The binder covers a patch of the B3 domain-containing transcription factor LEC2 made of several strands, the loops around them and the edge of a helix. The binder is a nanobody, whose three variable loops are called CDR1, CDR2 and CDR3.

Target sequence: MSTFDNKKLRVLCEKELKNSDVGSLGRIVLPKRDAEANLPKLSDKEGIVVQMRDVFSMQSWSFKYKFWSNNKSRMYVLENTGEFVKQNGAEIGDFLTIYEDESKNLYFAMNGNSGLEHHHHHH

Starting nanobody: QVQLAESGGGLVQPGGSLRLSCSASGGFDRLLTMGWYRQAPGKQRELVASIMLVLGSSTNYADSVKGRFTISRDNVEKRVYLEMNNLKPEDTAVYYCNAKRARSQYWGQGTQVTVSS

Folding the sequences together gives this model.
Amino acid sequence: MSTFDNKKLRVLCEKELKNSDVGSLGRIVLPKRDAEANLPKLSDKEGIVVQMRDVFSMQSWSFKYKFWSNNKSRMYVLENTGEFVKQNGAEIGDFLTIYEDESKNLYFAMNGNSGLEHHHHHH
Amino acid sequence: QVQLAESGGGLVQPGGSLRLSCSASGGFDRLLTMGWYRQAPGKQRELVASIMLVLGSSTNYADSVKGRFTISRDNVEKRVYLEMNNLKPEDTAVYYCNAKRARSQYWGQGTQVTVSS
């Protein structure tokens, strides 16, 4: 039985985490260009629940994906991220990348900053 | 910044074997794939083999090397290997390590493989 598989993943969104994303607010702000180009279109402020699987652990997580309006602009967020940030030990400078496969299943990678060792080189 | 270093190239006779190695530093844990491309004189660079570093370990091979070449990874040593068996003169090329992360990709400097009687 062949187990070799060539999964194709498309990057939908890439976010370098900022202080507010890892704090107590319980939400991660997504880049507007990525969200509008690649994520499901949102027609109202209630948003939708999205499920994403960790590419490393295969653990599934659910988030509320929604937008906040301010004047003529939208800000896209994942909410209910507190436990996710805590369990993954997410820190400022880490990257959250969202992918989809050919079947439109969603995945994410929350890499510990491989450049954490860069802090040692910076002094 | 991901830095790639290849080793293991050389001169072998037809039917011989070589093992290429590529080490990755400065970001191995954030890579989606690693793999090998090759470029023979006068030809375009072509995929030889790739391995997924996430979602299991699925592999992809060029048809011309299936059954002869095997790609594998070592996450502890942060390396990828290409075992090349039953080498043929048409396998002669510079072999380049490649790595992809999100929207970026990275290349090694290349290692020469020459298969000649």

Numbering runs sequentially along each chain and follows no antibody scheme. Every structure and binding outcome here is a computed prediction, untested by experiment. Each variant is compared with the parent sequence, meaning the best design up to that point.

## Positions 55 and 103

Do L55→E in CDR2 and R103→D in CDR3 help or hurt? They hurt predicted binding. Both introduce acids, replacing a hydrophobic and a basic side chain. Neither the starting design nor this variant has a reliable placement on the target, so contacts cannot tell us why.

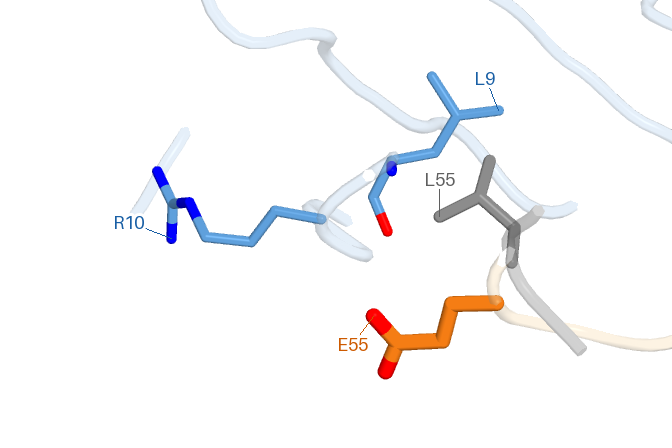
L55→E near target L9 and R10, with the old binder laid onto the new pose; old side chains are gray, new ones orange and target residues blue. Each close-up shows one of several predicted models, with close polar atoms joined by dashes; the description keeps to bonds found in a majority of the models.

## Positions 55 and 59

Would you say L55→R and T59→M, both in CDR2, push affinity up or down? Down, the prediction says. Leucine again gives way to a charge, but the placement stays uncertain and we cannot separate the two substitutions.

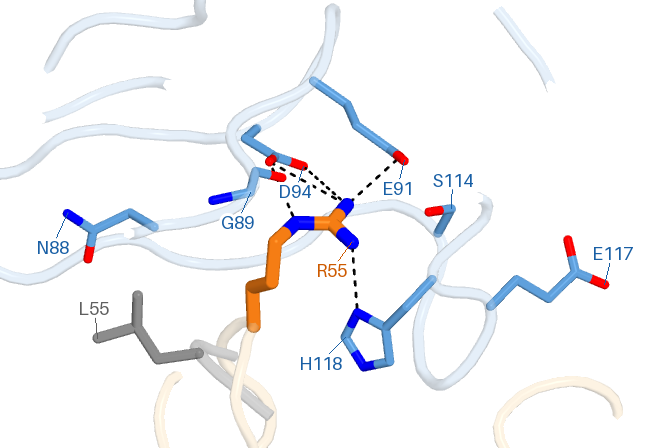
L55→R near target E91, D94 and E117, with the old binder laid onto the new pose.

## Position 102

How does A102→R in CDR3 change binding? It erodes predicted binding. A small side chain becomes long and charged, with no dependable contacts to explain the loss.

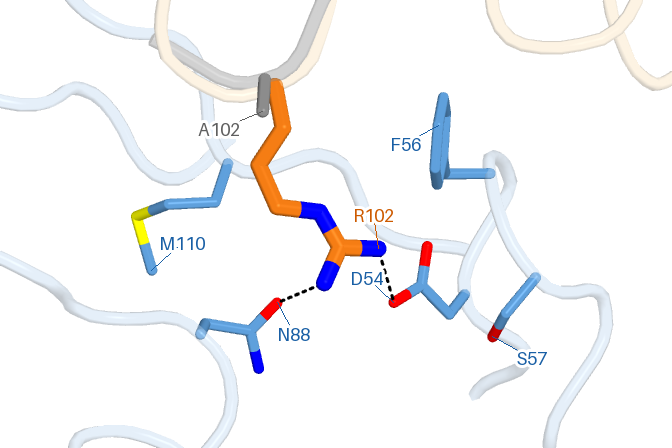
A102→R near target D54, F56 and M110, with the old binder laid onto the new pose.

## Position 30

Does R30→K in CDR1 help or hurt? Neither, as modelled. The positive charge is conserved and the placement remains unsettled, so the parent sequence stays.

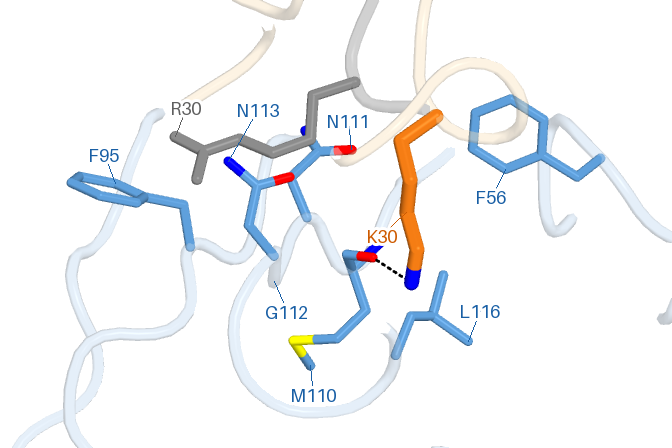
R30→K near target F56, M110 and N111.

## Position 54

What is your view: does V54→F in CDR2 send affinity up or down? Down, by prediction. The side chain stays hydrophobic but grows, and without a trustworthy pose we can only suspect its bulk.

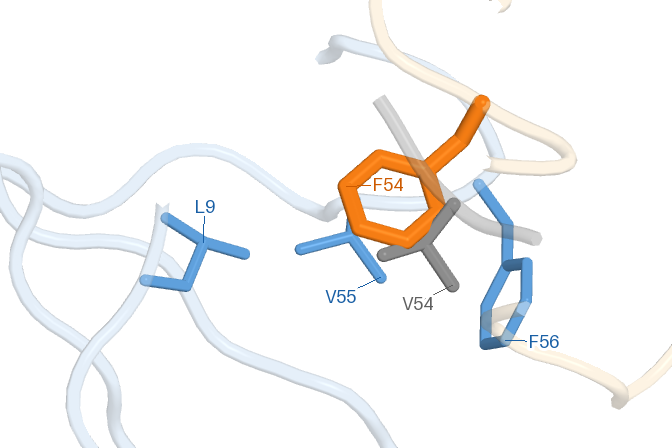
V54→F near target L9, V55 and F56.

## Position 104

Briefly, what does S104→R in CDR3 do to binding? It boosts predicted binding and is carried forward. The nanobody now settles into a pose we can read. The arginine itself makes no lasting contact with the target, so the contacts leave the gain unexplained.

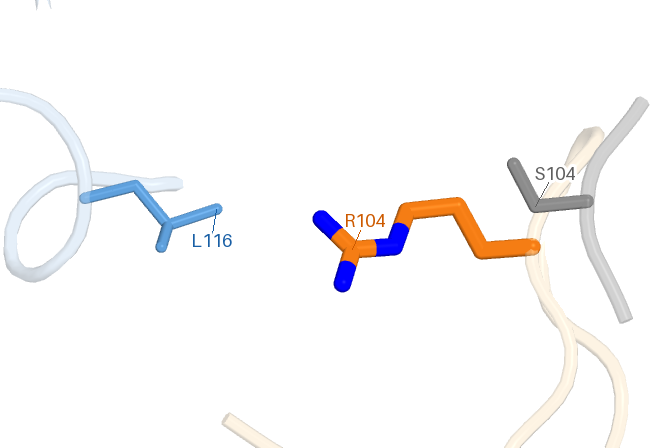
S104→R near target L116.

## Positions 52 and 58

Do M52→Q and S58→E in CDR2 help or hurt? They are predicted to hurt. In the parent sequence, M52 grazes target K7 and L9, and S58 rests against target D5. The variant has no reliable pose. An acid beside D5 could be repelled, and glutamine may suit L9 poorly, but either substitution could be responsible.

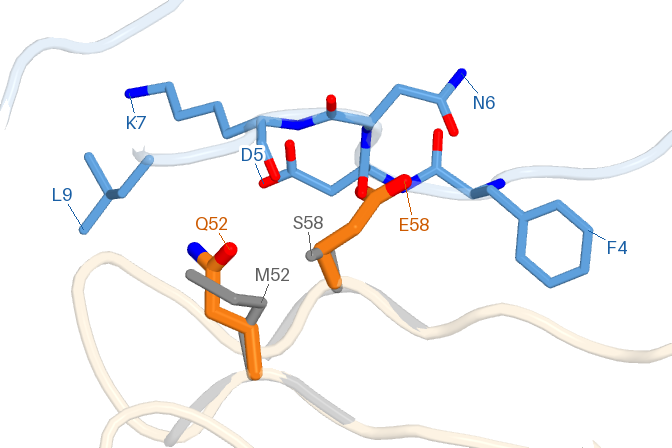
S58→E and M52→Q near target D5, K7 and L9, with the variant laid onto the earlier design's pose.

## Position 54 again

Which way would you expect V54→K in CDR2 to move affinity? Sharply down, in the model. The valine lies against target V55 and F56, and with lysine the pose becomes uncertain. Since phenylalanine also fared worse, this spot seems to prefer a side chain that is both nonpolar and compact.

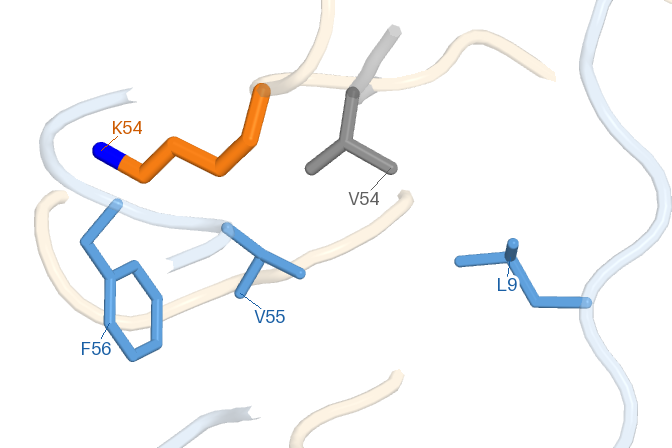
V54→K near target L9, V55 and F56.

## Position 32

How would you sum up the effect of L32→E in CDR1? It severely erodes predicted binding. Leucine sits against the ring of target Y99, while the glutamate variant cannot be placed reliably. Burying a carboxylate there probably costs more in lost water contacts than the ring can repay.

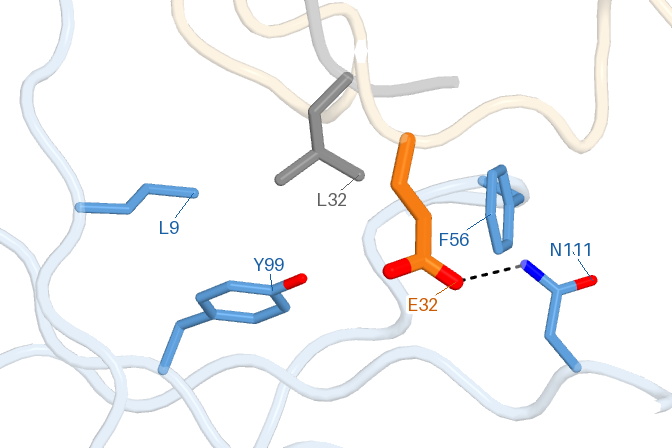
L32→E near target F56 and Y99.

## Position 102 again

Does A102→G in CDR3 help or hurt? It helps greatly in the prediction and joins the parent sequence. Alanine leans on target T97 and makes a backbone hydrogen bond to target Y99. Glycine gives up the T97 contact but keeps the bond. The pose shifts, and binder R103 gains a backbone hydrogen bond to target E14.

Losing the methyl group may give the loop room or freedom to lie along the target's strands, which would also fit the poor showing of arginine here.

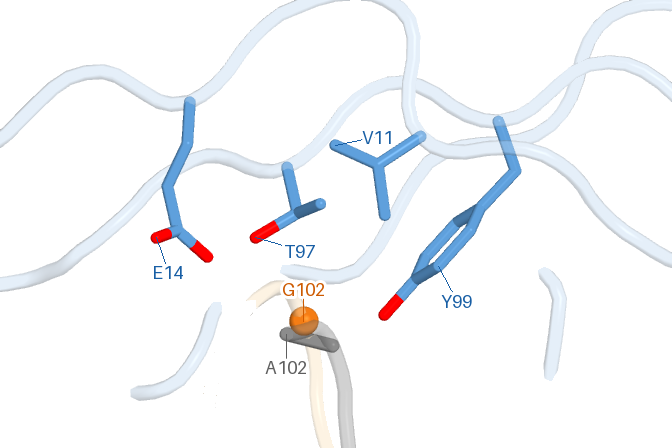
A102→G near target E14, T97 and Y99.

## Positions 100 and 104

I'd welcome your opinion: do K100→E and R104→G in CDR3 push affinity up or down? Neither direction, the model suggests, so the parent sequence stays. Position 100 has no stable target contact with either charge. R104 only brushes target F95, and glycine loses even that. The pose shifts, and the substitutions could be individually harmless or could offset each other.

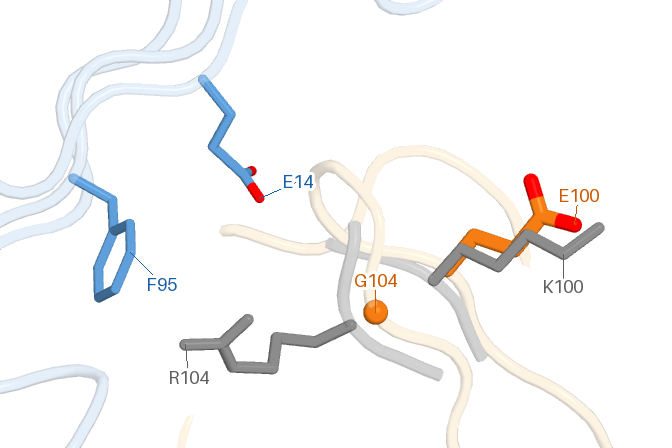
R104→G and K100→E near target E14 and F95.

## Positions 52 and 100

In short, how do M52→L in CDR2 and K100→E in CDR3 change binding? They boost predicted binding, and both are kept. Leucine nestles against target L9, as methionine does in the parent sequence, while position 100 still holds no lasting contact. A less flexible hydrophobic side chain might fit L9 better, but neither substitution is tested alone, so the credit stays shared.

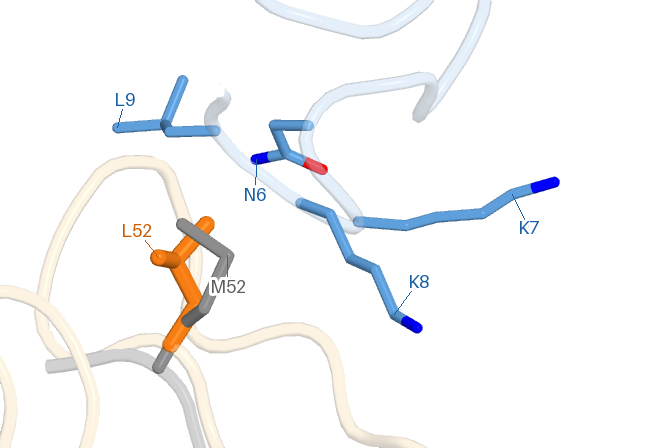
M52→L near target K7, K8 and L9.

## Position 103

Does R103→M in CDR3 help or hurt? It hurts badly, as computed. Arginine lies along target V11 and E14, forms a backbone hydrogen bond to E14 and makes a salt bridge with D34 on the target's helix. Methionine keeps the packing and the backbone bond but loses the salt bridge, and the pose shifts. The charged tip therefore looks like the part that methionine cannot replace.

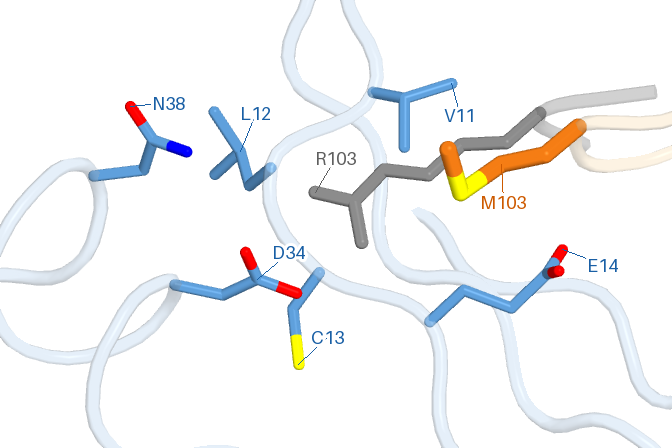
R103→M near target V11, E14 and D34.

## Positions 58 and 103

Would you expect S58→Y in CDR2 and R103→W in CDR3 to raise or lower affinity? They lower predicted affinity steeply. Serine only skims target K8, whereas tyrosine rests on target F4 and K7. Tryptophan still covers target V11 and E14, but the E14 hydrogen bond and D34 salt bridge disappear as the pose shifts. Given the methionine result, losing arginine is the likelier cause, though tyrosine may contribute.

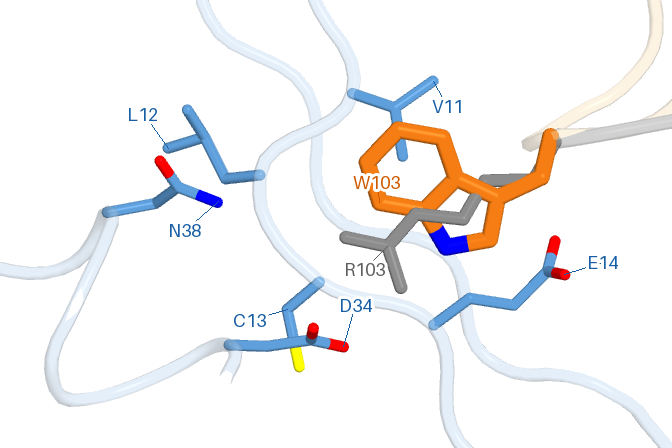
R103→W near target V11, E14 and D34.

## Positions 52 and 55

Put briefly, what do L52→R and L55→Y in CDR2 do to binding? They erode predicted binding heavily. Arginine trades the contact with target L9 for a hydrogen bond to the backbone of target K7. L55 sits among target L9, V55, M58 and Y107; tyrosine loses V55 and adds hydrogen bonds to target D101 and Y107. The pose shifts, and the new polar bonds apparently fail to make up for the disturbed hydrophobic fit.

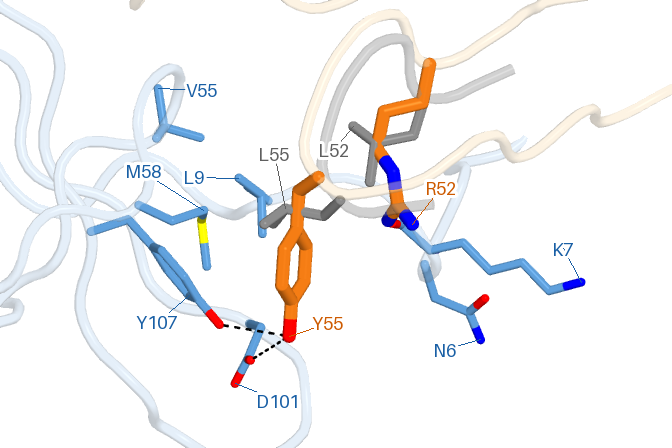
L55→Y and L52→R near target K7, L9, V55, D101 and Y107.

## Position 31

Does L31→G in CDR1 help or hurt? It hurts, according to the model. Leucine only grazes target F56, yet removing it shifts the pose. Binder L32, L52 and R104 gain packing against target V55, K7 and F95 respectively, while binder R30 loses its hydrogen bond to target N111. A substantial side chain at 31 may help hold the loop in shape.

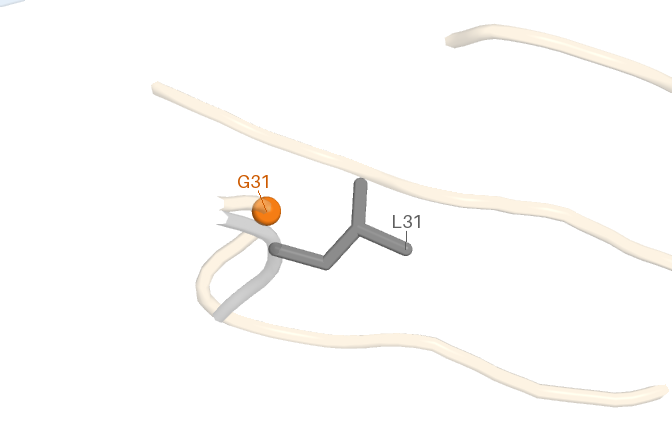
L31→G, with no target residue close enough to be drawn.

## Positions 56 and 58

What do you think: do G56→I and S58→L in CDR2 take affinity up or down? Down, by prediction. Glycine has no lasting contact, and isoleucine just reaches target F4 and D5. Leucine replaces serine's light touch on target K8 with packing against target D5, N6 and K7. That stretch is polar and may offer little reward for hydrophobic bulk, or the loop may miss glycine's flexibility.

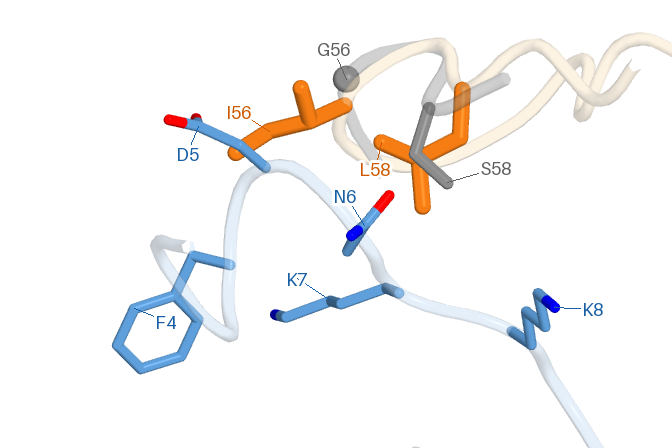
S58→L and G56→I near target F4, D5, N6 and K7.

## Positions 31 and 32

Can you say briefly how L31→F and L32→V in CDR1 change binding? They boost predicted binding, and both are carried forward. Phenylalanine brushes target F56 much as leucine does. Valine keeps the contact with target Y99 but gives up the one L32 makes with F56. Both positions stay hydrophobic, and the contacts neither explain the gain nor assign it to one substitution.

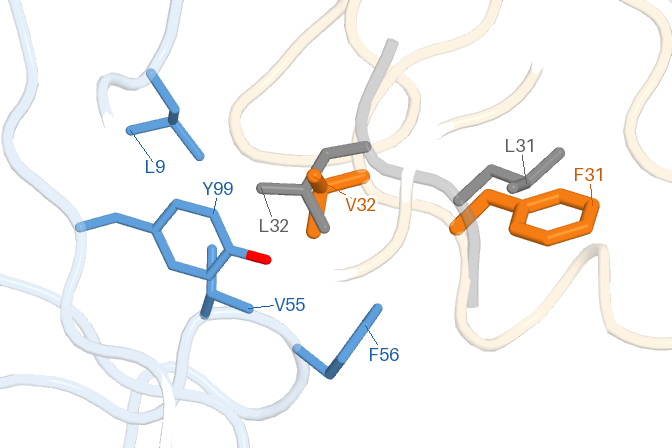
L32→V and L31→F near target F56 and Y99.

## Positions 55 and 101

Do L55→Y in CDR2 and R101→Y in CDR3 help or hurt? They hurt predicted binding badly. Tyrosine at 55 keeps target M58 and picks up F4, but loses L9, V55 and Y107. Tyrosine at 101 lies against target N111, as arginine does.

Elsewhere, binder R104 gains a salt bridge with target E14, while binder R30 loses its bond to the target's M110 backbone and binder N60 leaves target F4. Both variants containing L55→Y fare much worse, suggesting the ring fits poorly, though it is never tried alone.

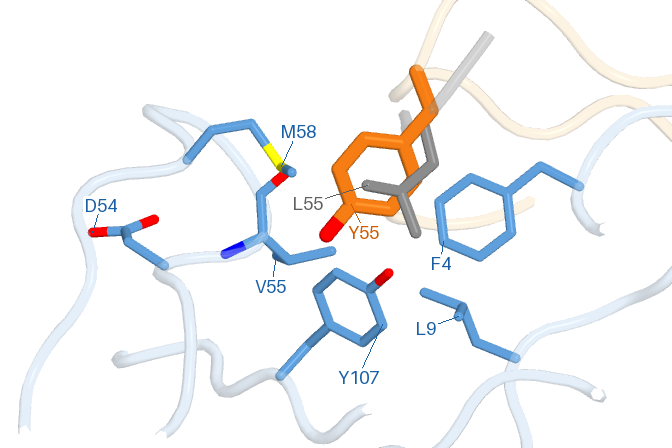
L55→Y near target F4, L9, V55, M58 and Y107.

## What this target wants

The best design carries L31→F, L32→V, M52→L, K100→E, A102→G and S104→R. It is predicted to bind far better than the start, with a confidently modelled interface.

Final nanobody: QVQLAESGGGLVQPGGSLRLSCSASGGFDRFVTMGWYRQAPGKQRELVASILLVLGSSTNYADSVKGRFTISRDNVEKRVYLEMNNLKPEDTAVYYCNAERGRRQYWGQGTQVTVSS

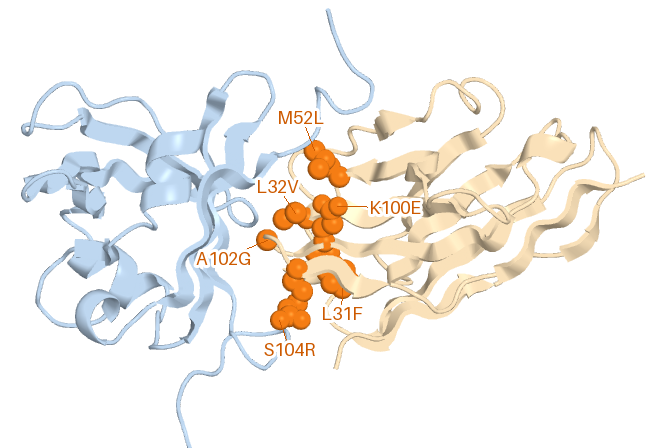
The final complex, with the target pale blue, the binder pale orange and side chains that differ from the start as orange spheres.

The predictions favor compact hydrophobic side chains in CDR2: L52 against target L9, V54 against target V55 and F56, and L55 among target L9, V55, M58 and Y107. In CDR1, they favor a nonpolar residue at 32 against target Y99 and some bulk at 31, while binder R30 lies on target F56 and hydrogen bonds to M110 and N111. Framework residues L47 and N60 cover target F4.

In CDR3, they favor glycine at 102 and arginine at 103, whose backbones bond to target Y99 and E14 respectively, with the arginine's charge meeting target D34. Binder R101 rests on target N111, and arginine at 104 is favored over serine for reasons the contacts do not show.

The predictions argue against charges at binder positions 32, 54 and 55, aromatic rings at 54 and 55, extra bulk at 56 and 58, and loss of the positive charge at 103, although the evidence at 55, 56 and 58 comes only from paired substitutions.